# Minibinder substitutions against a Lachnospiraceae WXG100 family type VII secretion target

Target sequence: MAYHDYNGRITIDDAAAARDIRKIKSAIEKLNDASNSMNQLLSVSSEIKGHTGNAIQSRAQEQKRQLDAMISNLNQTCNAINQTVQKYKRLDREVKAAIEAHR

Starting binder: MSLKEQFIDKLEEALDTLLDVEDPIAYLDNDEIQLKFYENVLKLFDLLDEAEDLFEYPGKPEKKKKRKKKRKKFVRRFRRLRRR

Modelled complex:
């Protein structure tokens, strides 16, 4: 996680960032479990005859699509966070190297 | 367990699982993702209510009161986030 210290520097805590990414990945796994439960209820709905089964199946299919879209966006966000952490780590090394070279 | 009961049980399972990830989602500090999450939660609450009505499987009154109270909380959170 990046944060500002008293000197206005952005500081990367690698252990905290790794822990946060693990939490997000665990949430993604749980969301995939919810999507699988939606698959199971869609299968059950296909066996419920008549207008009742058709109406609820259509609603459940749309809701599953929206859940899956959110999971995809969350995966993209997790990747972006990781890339941002790597970017700050690279910039921090470059600033330190520039300071040493200027001495 | 009847097919209608199985459908409702699986839908409740999906909703409960979705509710369990609120804290990690809130931590992301990303308004677009948080808005989509709360929208999905509210739509699953609505789908569960619709399924119970359509299948004539009303559920226990205390359980419905608790669910309605939870939904109200998420409506407030969704509206607060939307105003930003």
């Amino acid at each position: 996680m990046a944060y500002h210290d008293y000197n206005g520097r952005i500081t990367i805590d690698d252990a905290a960032a790794a822990r946060d990414i693990r939490k997000i990945k665990s949430a993604i796994e749980k969301l995939n479990d919810a999507s699988n439960s939606m698959n199971q209820l869609l299968s059950v709905s296909s066996e419920i005859k008549g207008h009742t089964g058709n109406a609820i199946q259509s609603r459940a299919q749309e809701q599953k699509r929206q859940l899956d879209a959110m999971i995809s966006n969350l995966n993209q966000t997790c990747n972006a966070i990781n890339q941002t952490v790597q970017k700050y780590k690279r910039l921090d090394r470059e600033v330190k190297a520039a300071i040493e070279a200027h001495r | 367990m009847s097919l209608k009961e199985q459908f409702i049980d699986k839908l409740e399972e999906a909703l409960d699982t979705l509710l369990d990830v609120e804290d990690p989602i809130a931590y992301l500090d990303n308004d677009e993702i948080q808005l989509k999450f709360y929208e999905n939660v509210l739509k699953l609450f609505d789908l569960l209510d619709e399924a119970e009505d359509l299948f004539e499987y009303p559920g226990k009154p205390e359980k419905k009161k608790k669910r309605k109270k939870k939904r109200k909380k998420f409506v407030r959170r969704f509206r607060r986030l939307r105003r930003r």

All structures and binding outcomes here were predicted by computation, and none was measured.

## The second helix and the loop before it

Once Phe37Leu and Leu54Tyr were in the binder, predicted affinity was lower. Phe37 had rested against target Met70, and Leu54 against target Thr52 and Ile56. The variant could not be placed reliably, so its contacts were unknown, and either substitution could have been responsible.

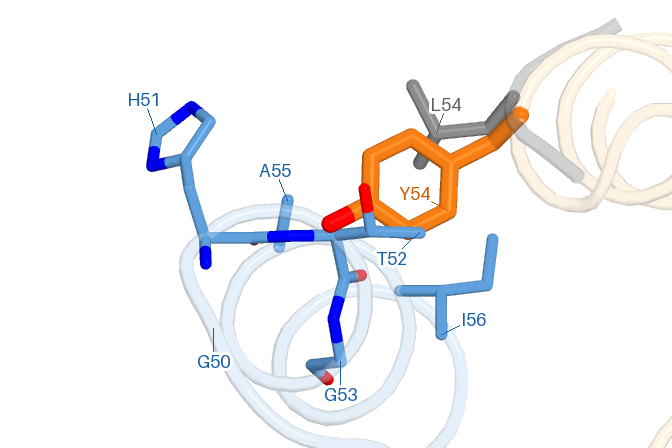
Leu54Tyr overlaid on the parent pose near target Thr52 and Ile56, with the old side chain gray, the new one orange and target residues blue. Only one of the repeated predictions is pictured each time, with dashes for its possible hydrogen bonds; the text goes by what most predictions agree on, which may be fewer bonds.

Under Leu28Pro and Phe55Met, modelled affinity moved sharply downward, with no dependable pose. The binder's loop residue Leu28 had met target Ile24, while Phe55 had covered target Ile48, Thr52 and Ile56. Proline may have distorted the loop, although its effect was not isolated.

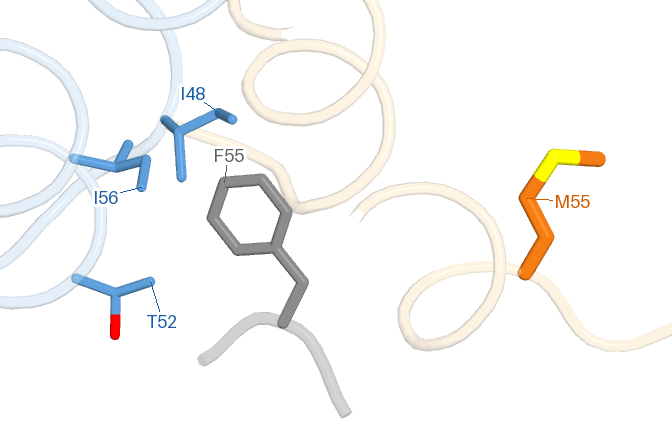
Phe55Met overlaid on the parent pose beside target Ile48, Thr52 and Ile56.

When the binder took on Tyr27Ser, Asn40Arg and Ala51Leu, its predicted engagement was severely impaired. Tyr27 had hydrogen-bonded to target Asp20, Asn40 to the backbone of target Leu67, and Ala51 had grazed target Ile56. The new pose was uncertain, but a much shorter serine and a much longer arginine could have forfeited both bonds.

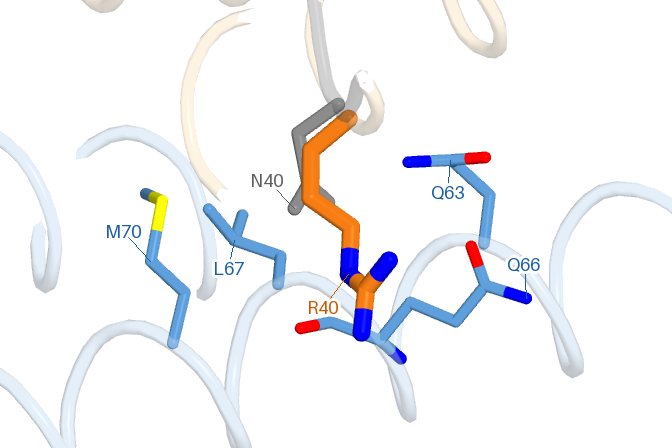
Asn40Arg overlaid on the parent pose near target Gln66, Leu67 and Met70.

## The face of the first helix and position 51

As a result of Gln6Arg and Val21Leu, computed affinity decreased steeply. Gln6 had lain against target Val44, and Val21 had nestled among target Ala27, Lys30 and Leu31. Both replacements were larger, which suggested crowding, though no reliable complex emerged to show it.

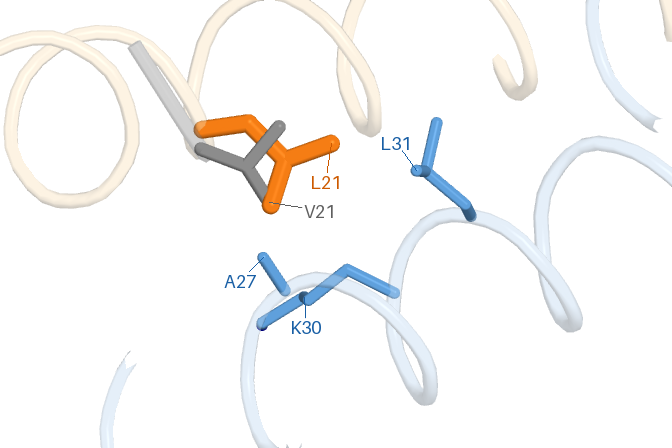
Val21Leu with target Ala27, Lys30 and Leu31.

Carrying Val21Leu and Ala51Phe, the binder was predicted to bind far worse than the parent sequence, again without a settled pose. The recurrence of Val21Leu cast suspicion on enlarging that valine, but a phenyl ring beside target Ile56 could also have been too bulky.

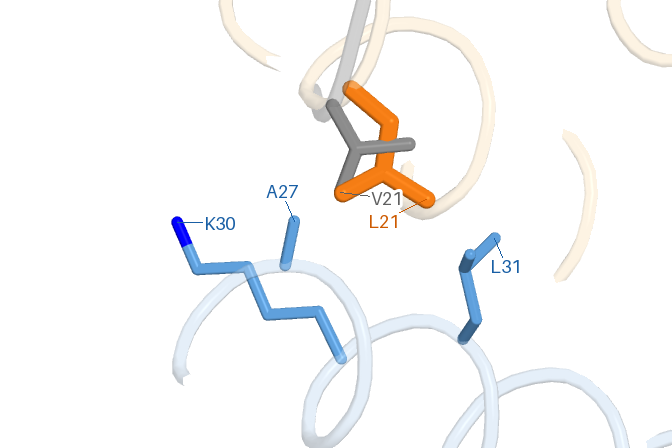
Val21Leu overlaid on the parent pose among target Ala27, Lys30 and Leu31.

Given Ala14Gly alone, the binder was expected to bind the target worse, and its placement became uncertain. The alanine methyl had touched target Met38. Glycine removed that group and generally favors helices less, so either lost packing or a looser first helix could explain the decline.

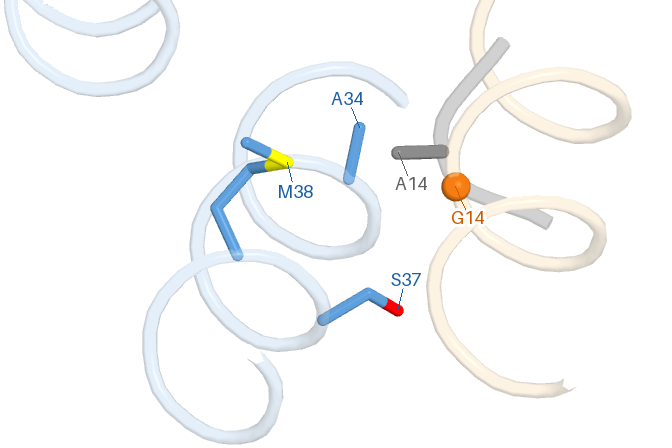
Ala14Gly facing target Ala34, Ser37 and Met38.

Once Leu3Tyr, Pro24Leu and Ala51Gly were in the sequence, predicted affinity was much lower. Leu3 had fitted against target Val44, Glu47 and Ile48, and Pro24 against target Ala27. Both positions grew while the second helix gained a flexible glycine, and without a credible pose these effects could not be separated.

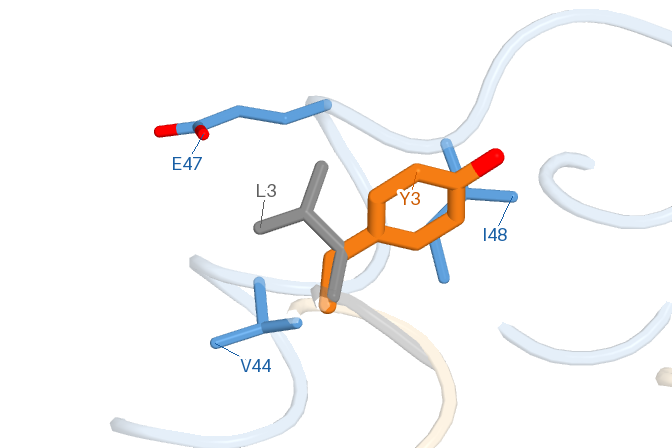
Leu3Tyr overlaid on the parent pose near target Val44, Glu47 and Ile48.

Under Leu3Met, Val21Trp and Ile25Val, modelled affinity fell a long way, leaving no trustworthy pose. Methionine altered the shape offered to target Val44 and Ile48, and valine shortened the side chain that had reached target Leu74. Tryptophan was the most drastic change, and the outcome was consistent with limited room at binder position 21.

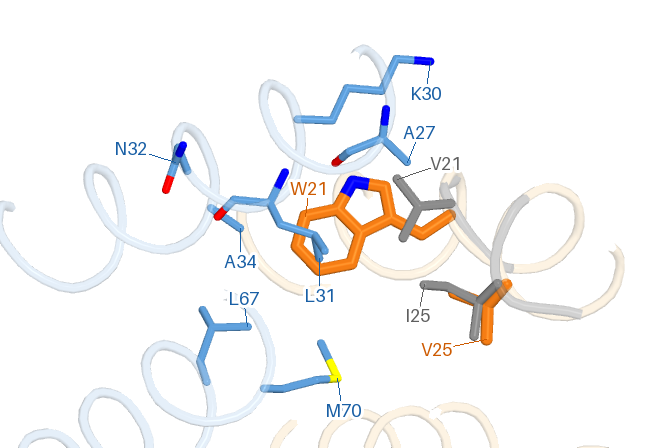
Val21Trp and Ile25Val overlaid on the parent pose near target Ala27, Lys30, Leu31 and Met70.

## Along the target's Ile48 to Asn73 stretch

When the binder took on Leu44Pro and Leu47Lys, its predicted engagement was greatly weakened. Leu44 had contacted target Met38 and Gln63, and Leu47 had lain on target Arg59 and Ala60. No firm pose was obtained, but proline could have kinked the second helix, and lysine could have been repelled by Arg59.

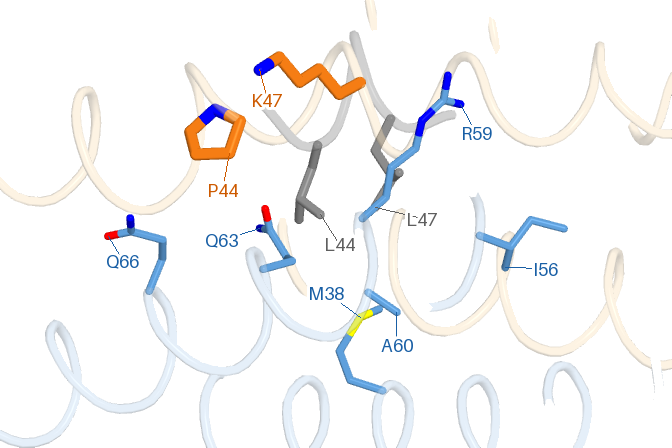
Leu44Pro and Leu47Lys with target Met38, Arg59, Ala60 and Gln63.

As a result of Lys36Tyr and Phe55Ile, computed affinity dropped substantially and the pose became unreliable. Lys36 had only brushed target Met70 and Asn73. Isoleucine kept binder position 55 hydrophobic, but its branched shape may have fitted poorly against target Ile48, Thr52 and Ile56.

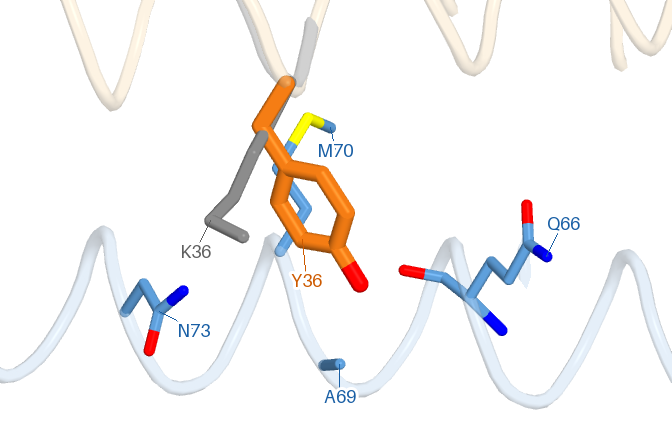
Lys36Tyr overlaid on the parent pose near target Met70 and Asn73.

Carrying Lys36Ile and Asn40Trp, the binder was predicted to bind much more weakly than the parent sequence, and could not be positioned with confidence. Asn40 had sat against target Gln66 while bonding to the backbone of target Leu67. Like the earlier arginine, tryptophan may have been too large there, although neither was tested alone.

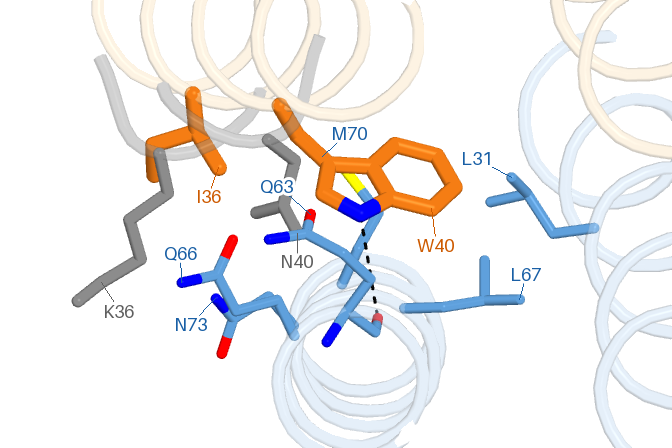
Asn40Trp and Lys36Ile with target Gln66, Leu67, Met70 and Asn73.

Given Leu18Asp, Lys36Gln and Ala51Gln, the binder was expected to bind far worse, with its pose unresolved. All three original residues had touched the target only lightly, so lost contacts explained little. Leu18 had been near target Leu31 and Leu67, however, and a charge in such hydrophobic surroundings may have been costly.

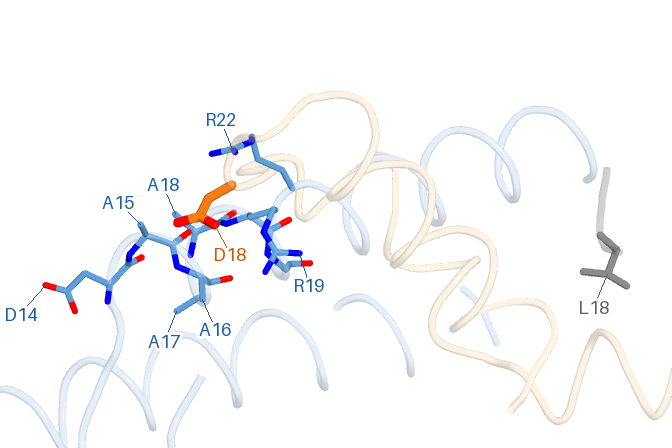
Leu18Asp overlaid on the parent pose, with target Asp14 through Asp20 and Arg22.

Once Glu50Asp was in the sequence, predicted affinity was much higher, and this design became the parent sequence. Glu50 had formed a salt bridge with target Arg59. Aspartate kept that bridge and also nestled against the arginine. Being shorter by one methylene, it plausibly gave a closer, less mobile pairing.

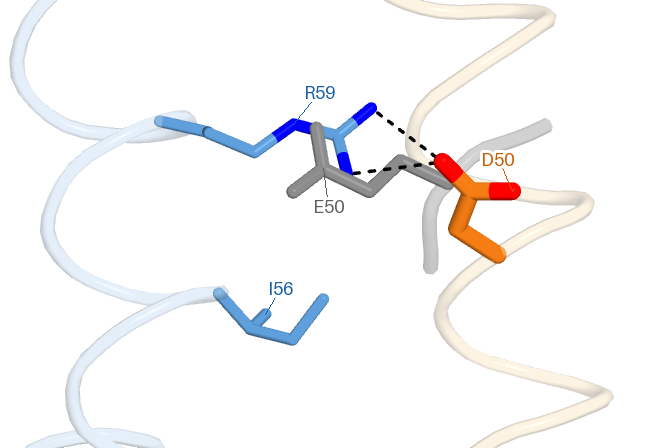
Glu50Asp with target Ile56 and Arg59.

Under Lys4Glu, Phe37Tyr and Asp50His, modelled affinity moved upward, and all three were carried forward. Glu4 only skimmed target Ile48, where lysine had made fuller contact, and Tyr37 kept a ring on target Met70. His50 stayed against target Arg59 but gave up the salt bridge. Elsewhere, binder Ala51 settled onto target Ile56, while binder Leu18 lost contact with target Ala34. These mixed changes did not clearly explain the gain, and no single substitution could be credited.

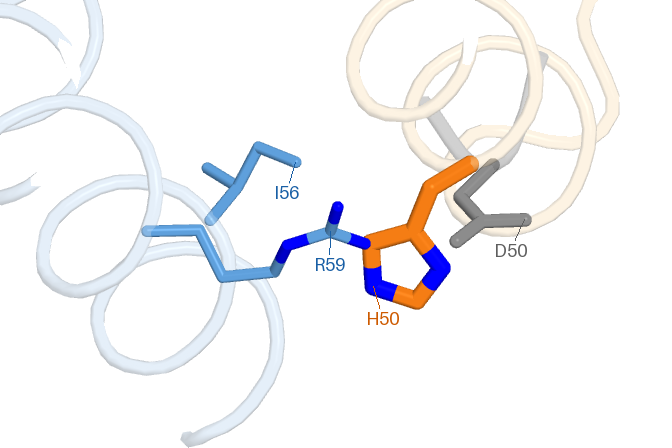
Asp50His with target Ile56 and Arg59.

When the binder took on Phe55Met alone, its predicted engagement was roughly preserved, and the parent sequence was kept. The pose changed, however: Met55 lightly touched target Met38 and Leu41, whereas phenylalanine had covered target Ile48, Thr52 and Ile56. The ring may therefore have helped to set the binder's position. The result also pointed toward Leu28Pro in the earlier paired design, although the parent sequence had since changed.

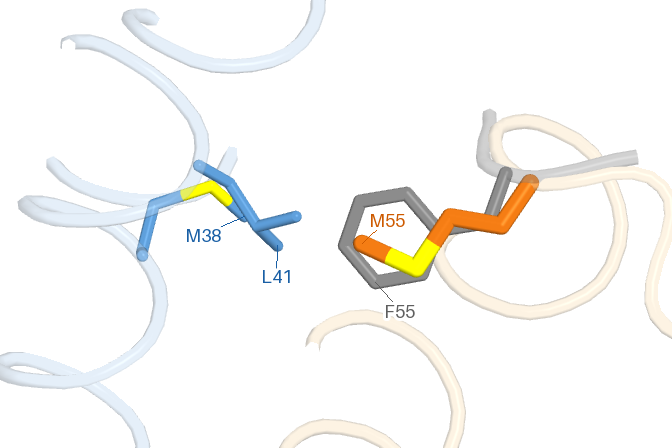
Phe55Met near target Met38 and Leu41, with the previous binder overlaid on the new pose.

## The first helix and outlying leucines

As a result of Ala14Lys, Leu28Tyr and Leu54Phe, computed affinity decreased greatly. Each put a larger side chain at an existing contact, against target Met38, Ile24 and the Thr52 and Ile56 pair, respectively. Crowding was plausible, but there was no dependable pose to confirm it.

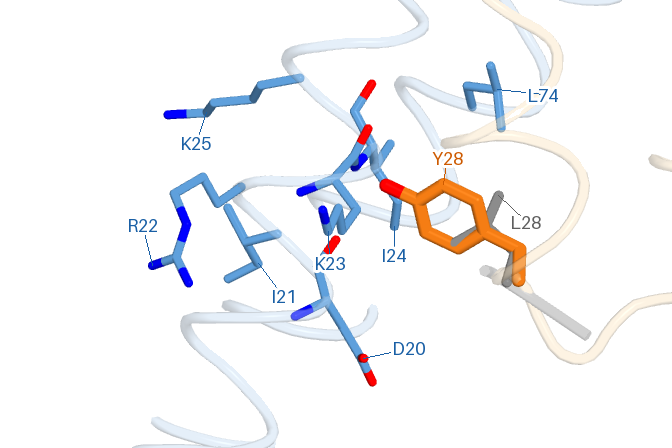
Leu28Tyr overlaid on the parent pose near target Asp20, Lys23 and Ile24.

Carrying Lys10Tyr and Thr17Tyr, the binder was predicted to bind better than the parent sequence, and both were kept. Tyr10 lost lysine's hydrogen bond to target Gln40 but still lay against Gln40 and Leu41, and extended to Val44. Tyr17 retained target Ala34 and exchanged Lys30 for Asp33. Binder Glu13 gained a hydrogen bond to target Ser37, and binder Ala14 reached target Ala34. Contacts of binder Tyr27 with target Lys23 and binder Leu44 with target Met38 disappeared. Broader coverage of this target helix probably outweighed the losses, though the tyrosines were not tested separately.

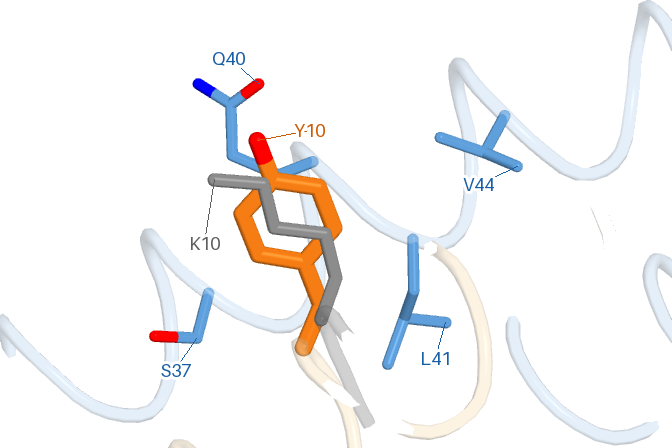
Lys10Tyr with target Ser37, Gln40, Leu41 and Val44.

## The whole interface

The best design combined Lys4Glu, Lys10Tyr, Thr17Tyr, Phe37Tyr and Glu50His, the last reached by way of aspartate. It was predicted to bind far better than the starting binder, with a confidently modelled interface.

Final sequence: MSLEEQFIDYLEEALDYLLDVEDPIAYLDNDEIQLKYYENVLKLFDLLDHAEDLFEYPGKPEKKKKRKKKRKKFVRRFRRLRRR

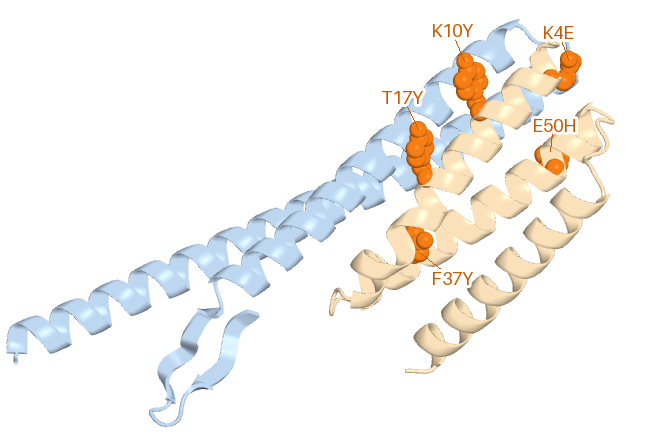
The final complex, with the target pale blue, the binder pale orange and side chains that differ from the start as orange spheres.

The predictions favored two binder helices presenting closely fitted hydrophobic side chains. On the first, Leu3, Phe7 and Leu11 covered the target from Leu41 to Ile48, while compact Ala14 and Val21 faced target Met38 and Leu31. Tyrosines suited binder positions 10 and 17 as a pair. On the second helix, the favored arrangement had an aromatic ring at 37 against target Met70, leucines at 44 and 47, and Ala51, Leu54 and Phe55 around target Ile56.

The favored polar contacts joined binder Glu13, Tyr27, Asn40 and Lys43 to target Ser37, Asp20, the Leu67 backbone and Gln66, respectively. Opposite target Arg59, aspartate was strongly preferred to glutamate at binder position 50, and histidine served in combination with other substitutions, suggesting that close contact mattered more than the salt bridge.

The predictions disfavored glycine at binder position 14. Less certainly, since these substitutions came in groups, they argued against enlarging positions 14, 21, 40, 51 or 54, placing proline at 28 or 44, and introducing charge at 18 or 47.